Fitting a nanobody to a helical face of YycN

How can a binder cover greasy side chains while satisfying the charged ones around them? That is the problem on this helical face of YycN, a putative N-acetyltransferase from Brevibacillus, where aromatic and aliphatic residues lie among many glutamates.

The target sequence: MEIKMASKEDMTFLYEKTPQALQEGTLGYINVDFESIEEPIHKLLEKGAWYLVGKQNEQIVGWVLAGSITEQFTNKELGYIFELYVMPEWRGKGYAKPLMEGAIQRLKEQGYAEIRLNVYVANRAKALYEKLGFQERNVIMSLK

The starting nanobody, our initial baseline: EVQLVESGGGLVQAGGSLRLSCVASGIKKKSRLMAWYRQPPGNERDWVATIFYKIKHYADSVKGRFTVSRDNAKNTLYLQMNSLEPEDTATYYCWDFRNKIWGQGTLVTVSS

In silico complex, binder last:
């Protein structure tokens, strides 16, 4: 699998798939409307977020959307991984790890001392993030 | 019902310019992700340009000559085509990624 920054044509594909990728990351807890997703993604890209793609035989296997956030209380800029997605036909083949490693490496090269992400507790990717060295910071709890 | 109607095609000499329009009607939800494609005679439909909010992407073959833009108040997508070449001869289509709908196409013929 070749890992590289998204090309212009890749960007069109990524924009189209963003709602599906986000919907799956919420494990179906939230029905995602296109506009509620597209505008935040657009704003992230305007602020310098970027896509890292994995390709096999010129097909997109998966991607990471990464960039930075400003922490509310300190106003420090932190590295952030907004989305990790592997296409259904490529899952279970270990492609998520090298995508994450590539994104983490690029964020470190950009000078971020801390990299954060958000994940639902039941998402299988949580185990991968822990193996990469991510540790829980805070937990969102709900009562019905 | 969402419908897309392209216009502005025609016959033009090489080196000339055309401006294509794609007017959307029956819009229930504003689509921020749209594209232009073209189908040369006897060939498959090729990607030309994408617009996502204000972000624009172009195929290498048209970069620097074509500009995609949008007037949200008029629900209209534009393709400004400059420095046209015979290889630009095609039927041009607009595509709405959210409503999954094509326009009917507008023919552009570029003569030598």

All structures and outcomes here are computed, and real binding may differ. Residues are numbered sequentially along each chain, without an antibody scheme. Every mutation is in the binder, and each candidate is compared with the baseline, the best design so far.

True or false: isoleucine 55 to leucine boosts predicted affinity. False; it stays about level, and the baseline stands. Either CDR2 side chain rests against the target's His42 and Leu45, so the isomers seem interchangeable here.

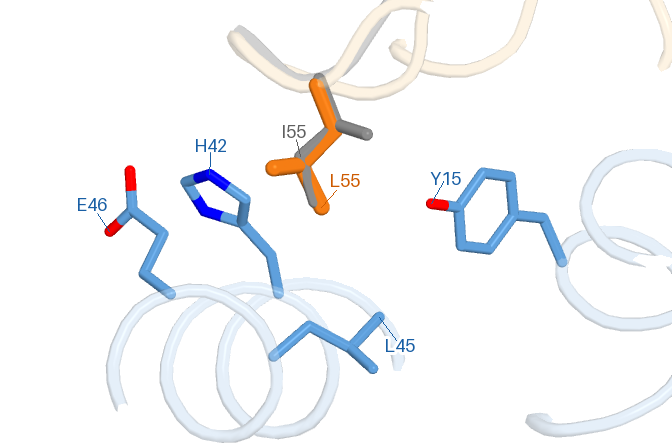
Isoleucine 55 to leucine near the target's His42 and Leu45, with the old side chain gray, the new one orange and target residues blue. The close-ups each come from a single predicted structure, whose polar contacts are dashed; the text follows the consensus of the predictions, so the two can differ.

Could leucine 33 to glycine, with phenylalanine 97 to leucine, weaken the modelled interaction? Unlikely; it should strengthen it, and this candidate becomes the baseline. In CDR1, Leu33 lay against the target's Tyr15 and Glu16, whereas Gly33 only grazes its Phe34 and Glu38. In CDR3, Leu97 keeps phenylalanine's contacts with the target's Thr12 and Glu16. The binder's Arg32 gains a salt bridge to target Glu38, and its Trp47 a hydrogen bond to target Thr12. Less bulk may let the surfaces settle together, though neither mutation can be credited alone.

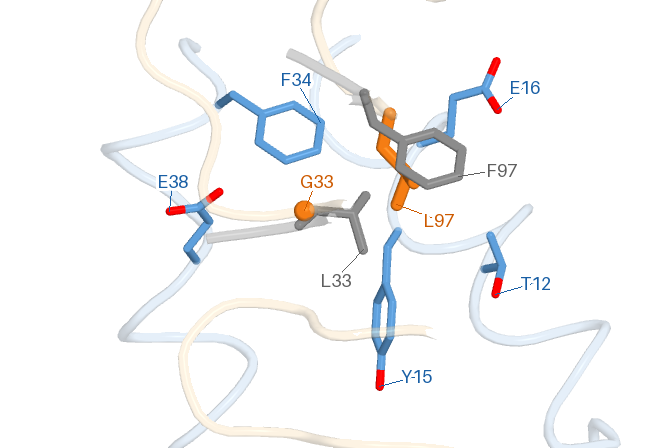
Leucine 33 to glycine and phenylalanine 97 to leucine, with the target's Thr12, Tyr15, Glu16, Phe34 and Glu38.

Claim: the lysine 100 to threonine candidate and the baseline are predicted to bind about equally. False; the candidate fares far worse, with no reliable pose. Lys100 in CDR3 touches the target's Glu16 but sits near its like-charged Lys17. Perhaps reach and positive charge beside the glutamate outweigh that repulsion.

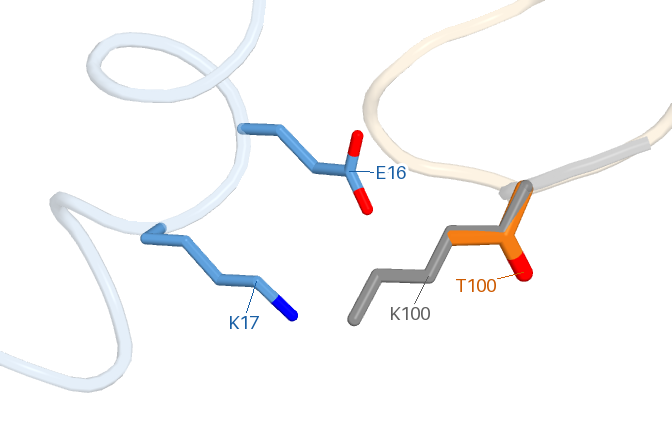
Lysine 100 to threonine, overlaid on the earlier pose, beside the target's Glu16 and Lys17.

May I ask whether phenylalanine 52 to glutamate, with arginine 98 to asparagine, is bad news for predicted binding? Yes, very bad, and the binder's placement becomes uncertain. Phe52 in CDR2 nestles among the target's Tyr15, Phe34, Ile37, Glu38 and Ile41, a seemingly poor home for a negative charge. Arg98 in CDR3 touches the target's Phe34 and pairs with its Asp33, a salt bridge asparagine cannot make. Either change could be responsible.

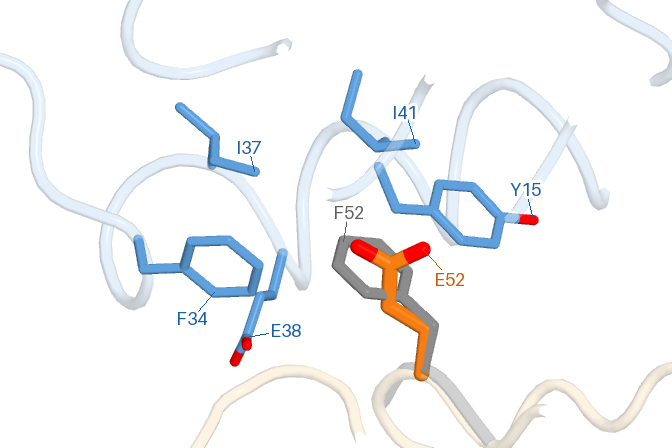
Phenylalanine 52 to glutamate, overlaid on the earlier pose, among the target's Tyr15, Phe34, Ile37, Glu38 and Ile41.

Does glycine 33 to isoleucine weaken the modelled interaction? Yes, greatly. Isoleucine presses on the target's Tyr15, Phe34 and Glu38, which glycine largely left alone, while the binder's Phe52 shifts from target Phe34 toward His42 and Leu45. Filling this space may displace neighbors from better positions.

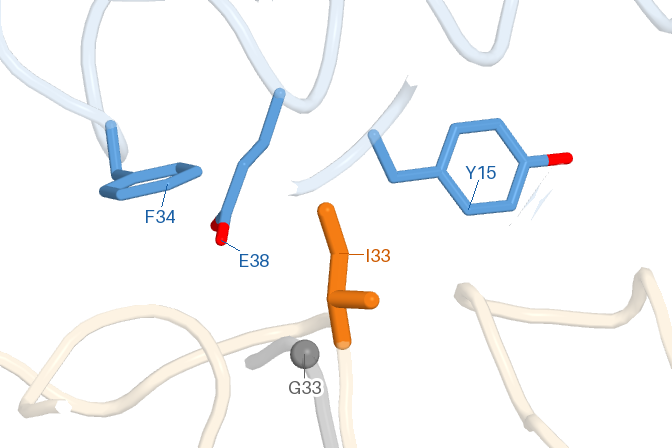
Glycine 33 to isoleucine beside the target's Tyr15, Phe34 and Glu38.

True or false: tyrosine 53 to serine, with arginine 98 to methionine, raises expected affinity. False; it falls sharply. Tyr53 in CDR2 covers the target's Glu38, Glu39 and His42, but serine reaches only Glu38, albeit with a hydrogen bond. Met98 still touches target Phe34 but loses the salt bridge to Asp33. Both losses plausibly contribute.

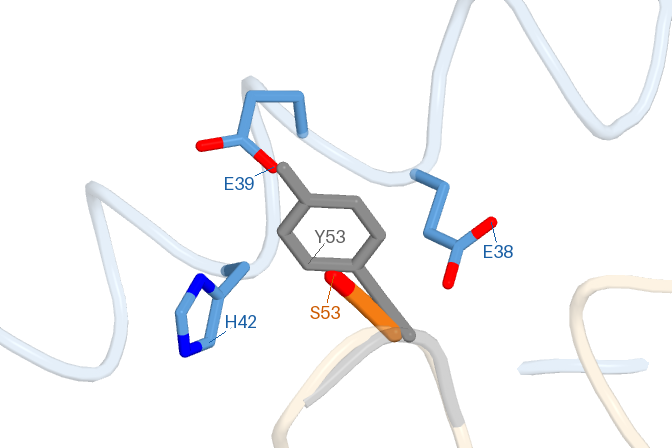
Tyrosine 53 to serine near the target's Glu38, Glu39 and His42.

Could tyrosine 53 to glutamine, with histidine 57 to arginine, weaken predicted binding? Yes, likely by a lot, and no convincing pose emerges. Besides removing Tyr53's ring, this replaces a CDR2 histidine that touches the target's Lys8 and Met11 and hydrogen-bonds to its Tyr15. Arginine may sit badly near that lysine, but the two effects cannot be separated.

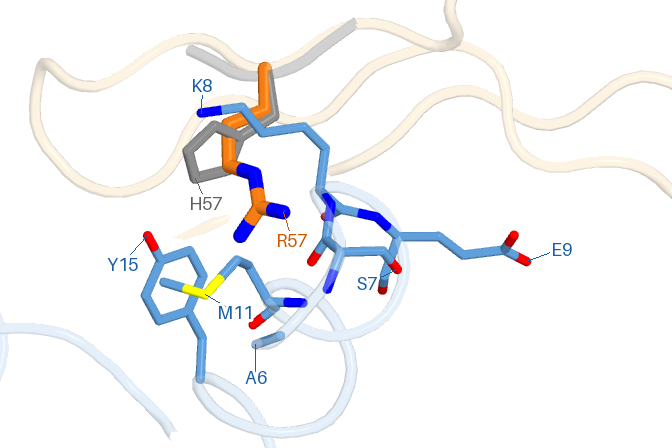
Histidine 57 to arginine, overlaid on the earlier pose, near the target's Lys8, Met11 and Tyr15.

Claim: histidine 57 to tryptophan leaves modelled binding about the same. False; it is far worse, with no dependable docking arrangement. The larger ring may not fit between the target's Lys8, Met11 and Tyr15 while preserving histidine's hydrogen bond.

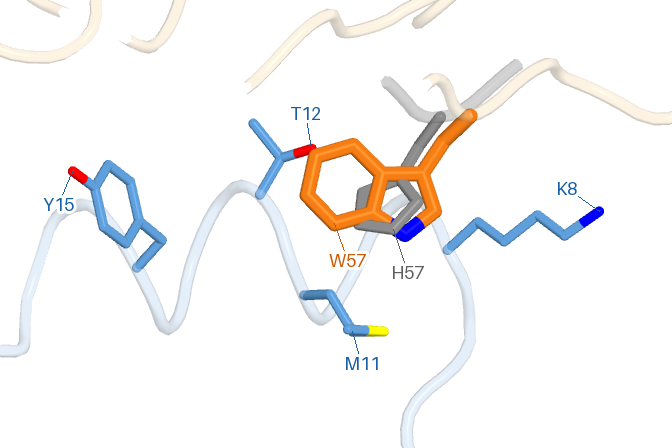
Histidine 57 to tryptophan with the target's Lys8, Met11, Thr12 and Tyr15.

Is histidine 57 to leucine bad news for predicted binding? Yes, very. Leucine still meets the target's Lys8 and Met11 but loses Tyr15, hydrogen bond included. Taken with tryptophan, this suggests the position needs both compact shape and a well-placed polar atom.

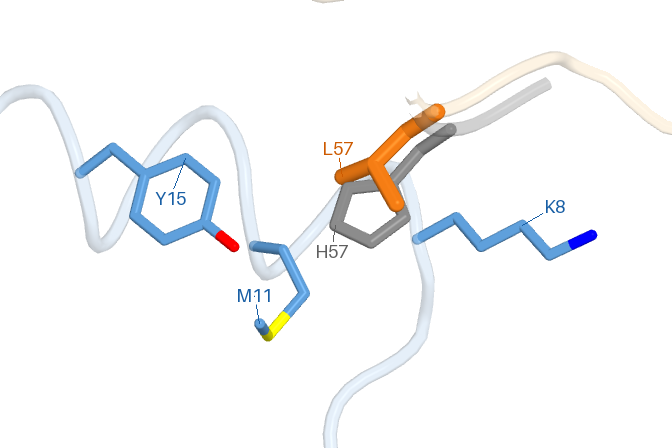
Histidine 57 to leucine with the target's Lys8, Met11 and Tyr15.

Does arginine 32 to tyrosine weaken the interaction in the prediction? No, it tightens, and this candidate becomes the baseline. Arginine in CDR1 engaged only the target's Glu38. Tyrosine lies against the target's Tyr15, Pro19, Phe34, Ile37 and Glu38, and hydrogen-bonds to the Tyr15 backbone. A ring with a polar tip seems well suited to this largely greasy patch. Meanwhile the binder's framework Arg70 takes over the salt bridge to Glu38, which also gains a hydrogen bond from the binder's Tyr53 backbone.

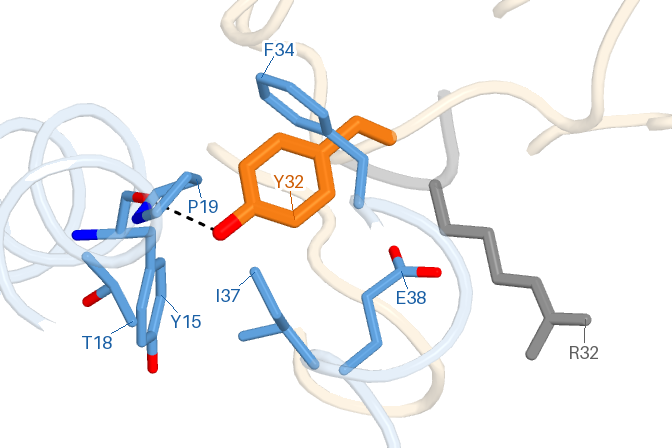
Arginine 32 to tyrosine among the target's Tyr15, Pro19, Phe34, Ile37 and Glu38.

True or false: alanine 35 to leucine, with lysine 100 to leucine, improves computed affinity. False; it drops steeply, leaving the pose unresolved. Ala35 in CDR1 only brushes the target's Thr12, and leucine might crowd it. Removing Lys100's charge beside target Glu16 could also suffice, given the threonine result.

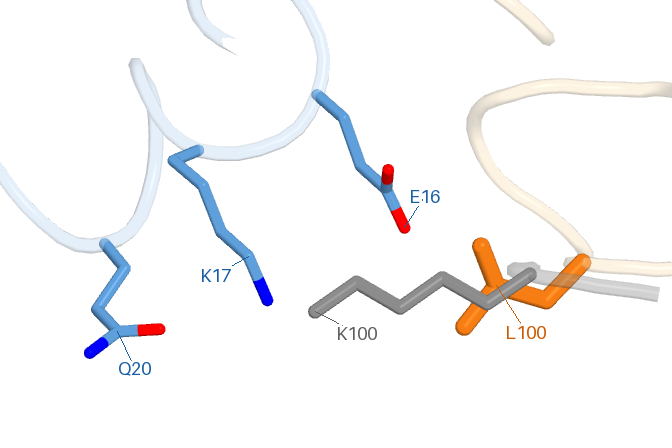
Lysine 100 to leucine near the target's Glu16, Lys17 and Gln20.

Could histidine 57 to serine, with leucine 97 to tyrosine, weaken expected binding? Yes, likely severely, and no trustworthy pose remains. Serine is probably too short to reach the target's Tyr15 as histidine does. Tyrosine may overfill Leu97's place against target Thr12, Tyr15 and Glu16, though its separate effect is unknown.

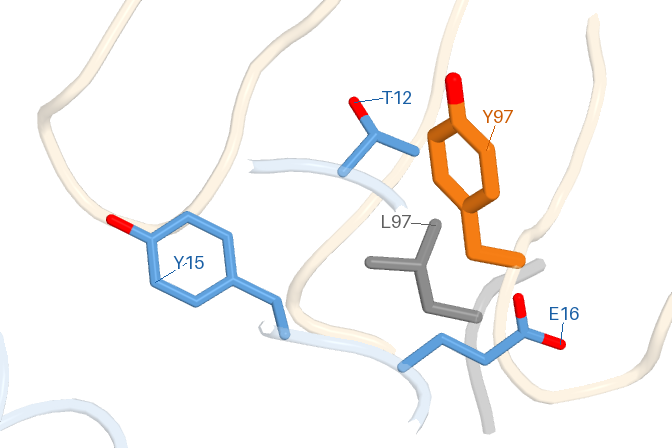
Leucine 97 to tyrosine beside the target's Thr12, Tyr15 and Glu16.

Claim: the tyrosine 53 to arginine candidate matches the baseline in predicted binding. False; it does far worse. Arginine still touches the target's Glu38, Glu39 and His42, but the backbone hydrogen bond to Glu38 disappears, as does the binder's Arg70 salt bridge. The ring may hold this region in a way that a flexible chain cannot, even one of complementary charge.

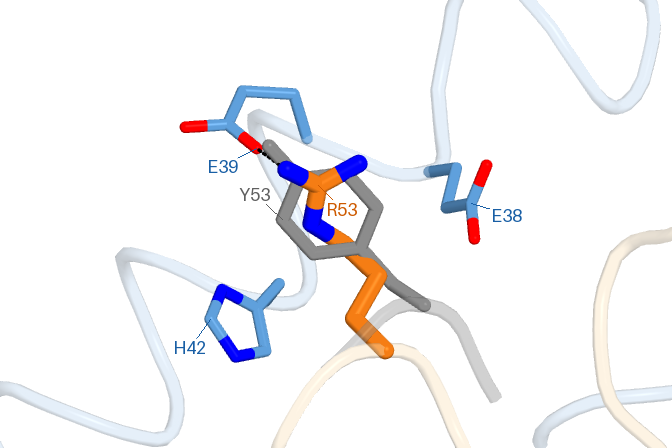
Tyrosine 53 to arginine with the target's Glu38, Glu39 and His42.

Would arginine 98 to valine be bad news for modelled binding? Yes, very bad. In this baseline, Arg98 lies against the target's Phe34 and pairs with its Glu35. Valine makes no lasting contact, and the binder's Tyr53 and Arg70 lose their polar links to target Glu38. Length and charge probably both matter, as the earlier replacements also suggest.

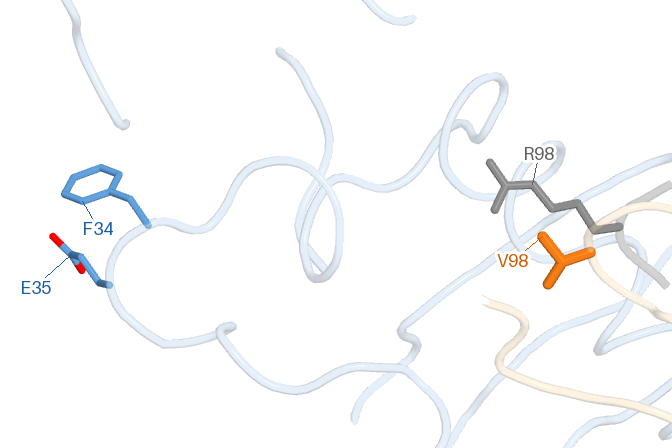
Arginine 98 to valine near the target's Phe34 and Glu35.

Does phenylalanine 52 to asparagine weaken the predicted interaction? Yes, drastically, and the binder has no well-defined placement. Phenylalanine contacts the target's Tyr15, Glu38 and Ile41. Like glutamate, the small polar amide presumably cannot replace that hydrophobic surface.

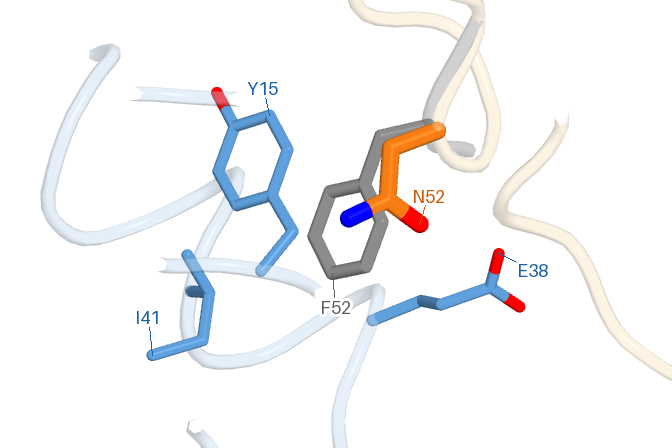
Phenylalanine 52 to asparagine, overlaid on the earlier pose, beside the target's Tyr15, Glu38 and Ile41.

True or false: threonine 50 to asparagine, with tryptophan 95 to methionine, boosts predicted affinity. False; it goes far down. In CDR2, Asn50 keeps a hydrogen bond to the target's Thr12 and adds one to its Lys8 backbone, but gives up threonine's packing. In CDR3, Met95 scarcely reaches target Glu16, which tryptophan both covered and hydrogen-bonded. The binder's His57 hydrogen bond and Arg70 salt bridge also vanish. The losses seem to outweigh the gain, though the blame cannot be divided.

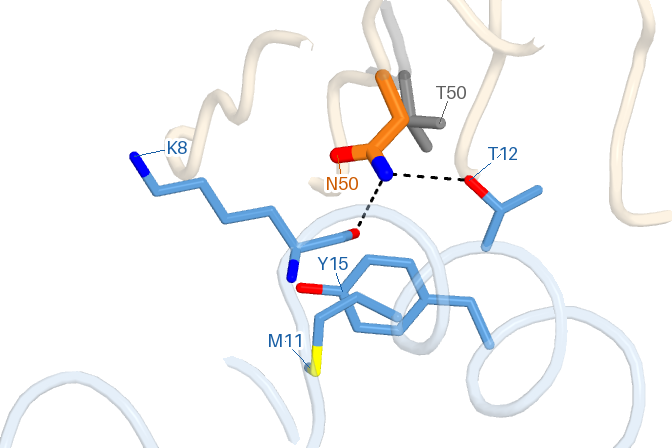
Threonine 50 to asparagine with the target's Lys8, Met11, Thr12 and Tyr15.

The best design therefore carries arginine 32 to tyrosine, leucine 33 to glycine and phenylalanine 97 to leucine. It is predicted to bind far better than the starting nanobody, with a confidently modelled interface.

Its sequence: EVQLVESGGGLVQAGGSLRLSCVASGIKKKSYGMAWYRQPPGNERDWVATIFYKIKHYADSVKGRFTVSRDNAKNTLYLQMNSLEPEDTATYYCWDLRNKIWGQGTLVTVSS

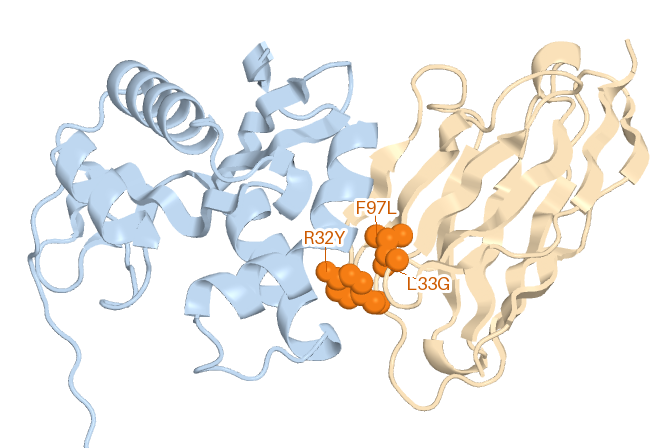
The final complex, with the target pale blue, the binder pale orange and side chains that differ from the start as orange spheres.

So what does this target want? The predictions favor aromatic binder residues at 32, 52 and 53, covering the target from Tyr15 and Phe34 across to His42, with tiny glycine at 33 and, accompanying it, leucine at 97. They favor compact, hydrogen-bonding His57 against target Tyr15, and long, positive Arg98 and Lys100 beside the target's acids. The binder's Trp47 and Thr50 at target Thr12, Trp95 at Glu16 and Arg70 at Glu38 add polar links, though none is tested alone. Position 55 accepts isoleucine or leucine.

The predictions argue against bulk at 33, polar replacements for the rings at 52 and 53, larger or purely greasy residues at 57, and short, neutral ones at 98 or 100.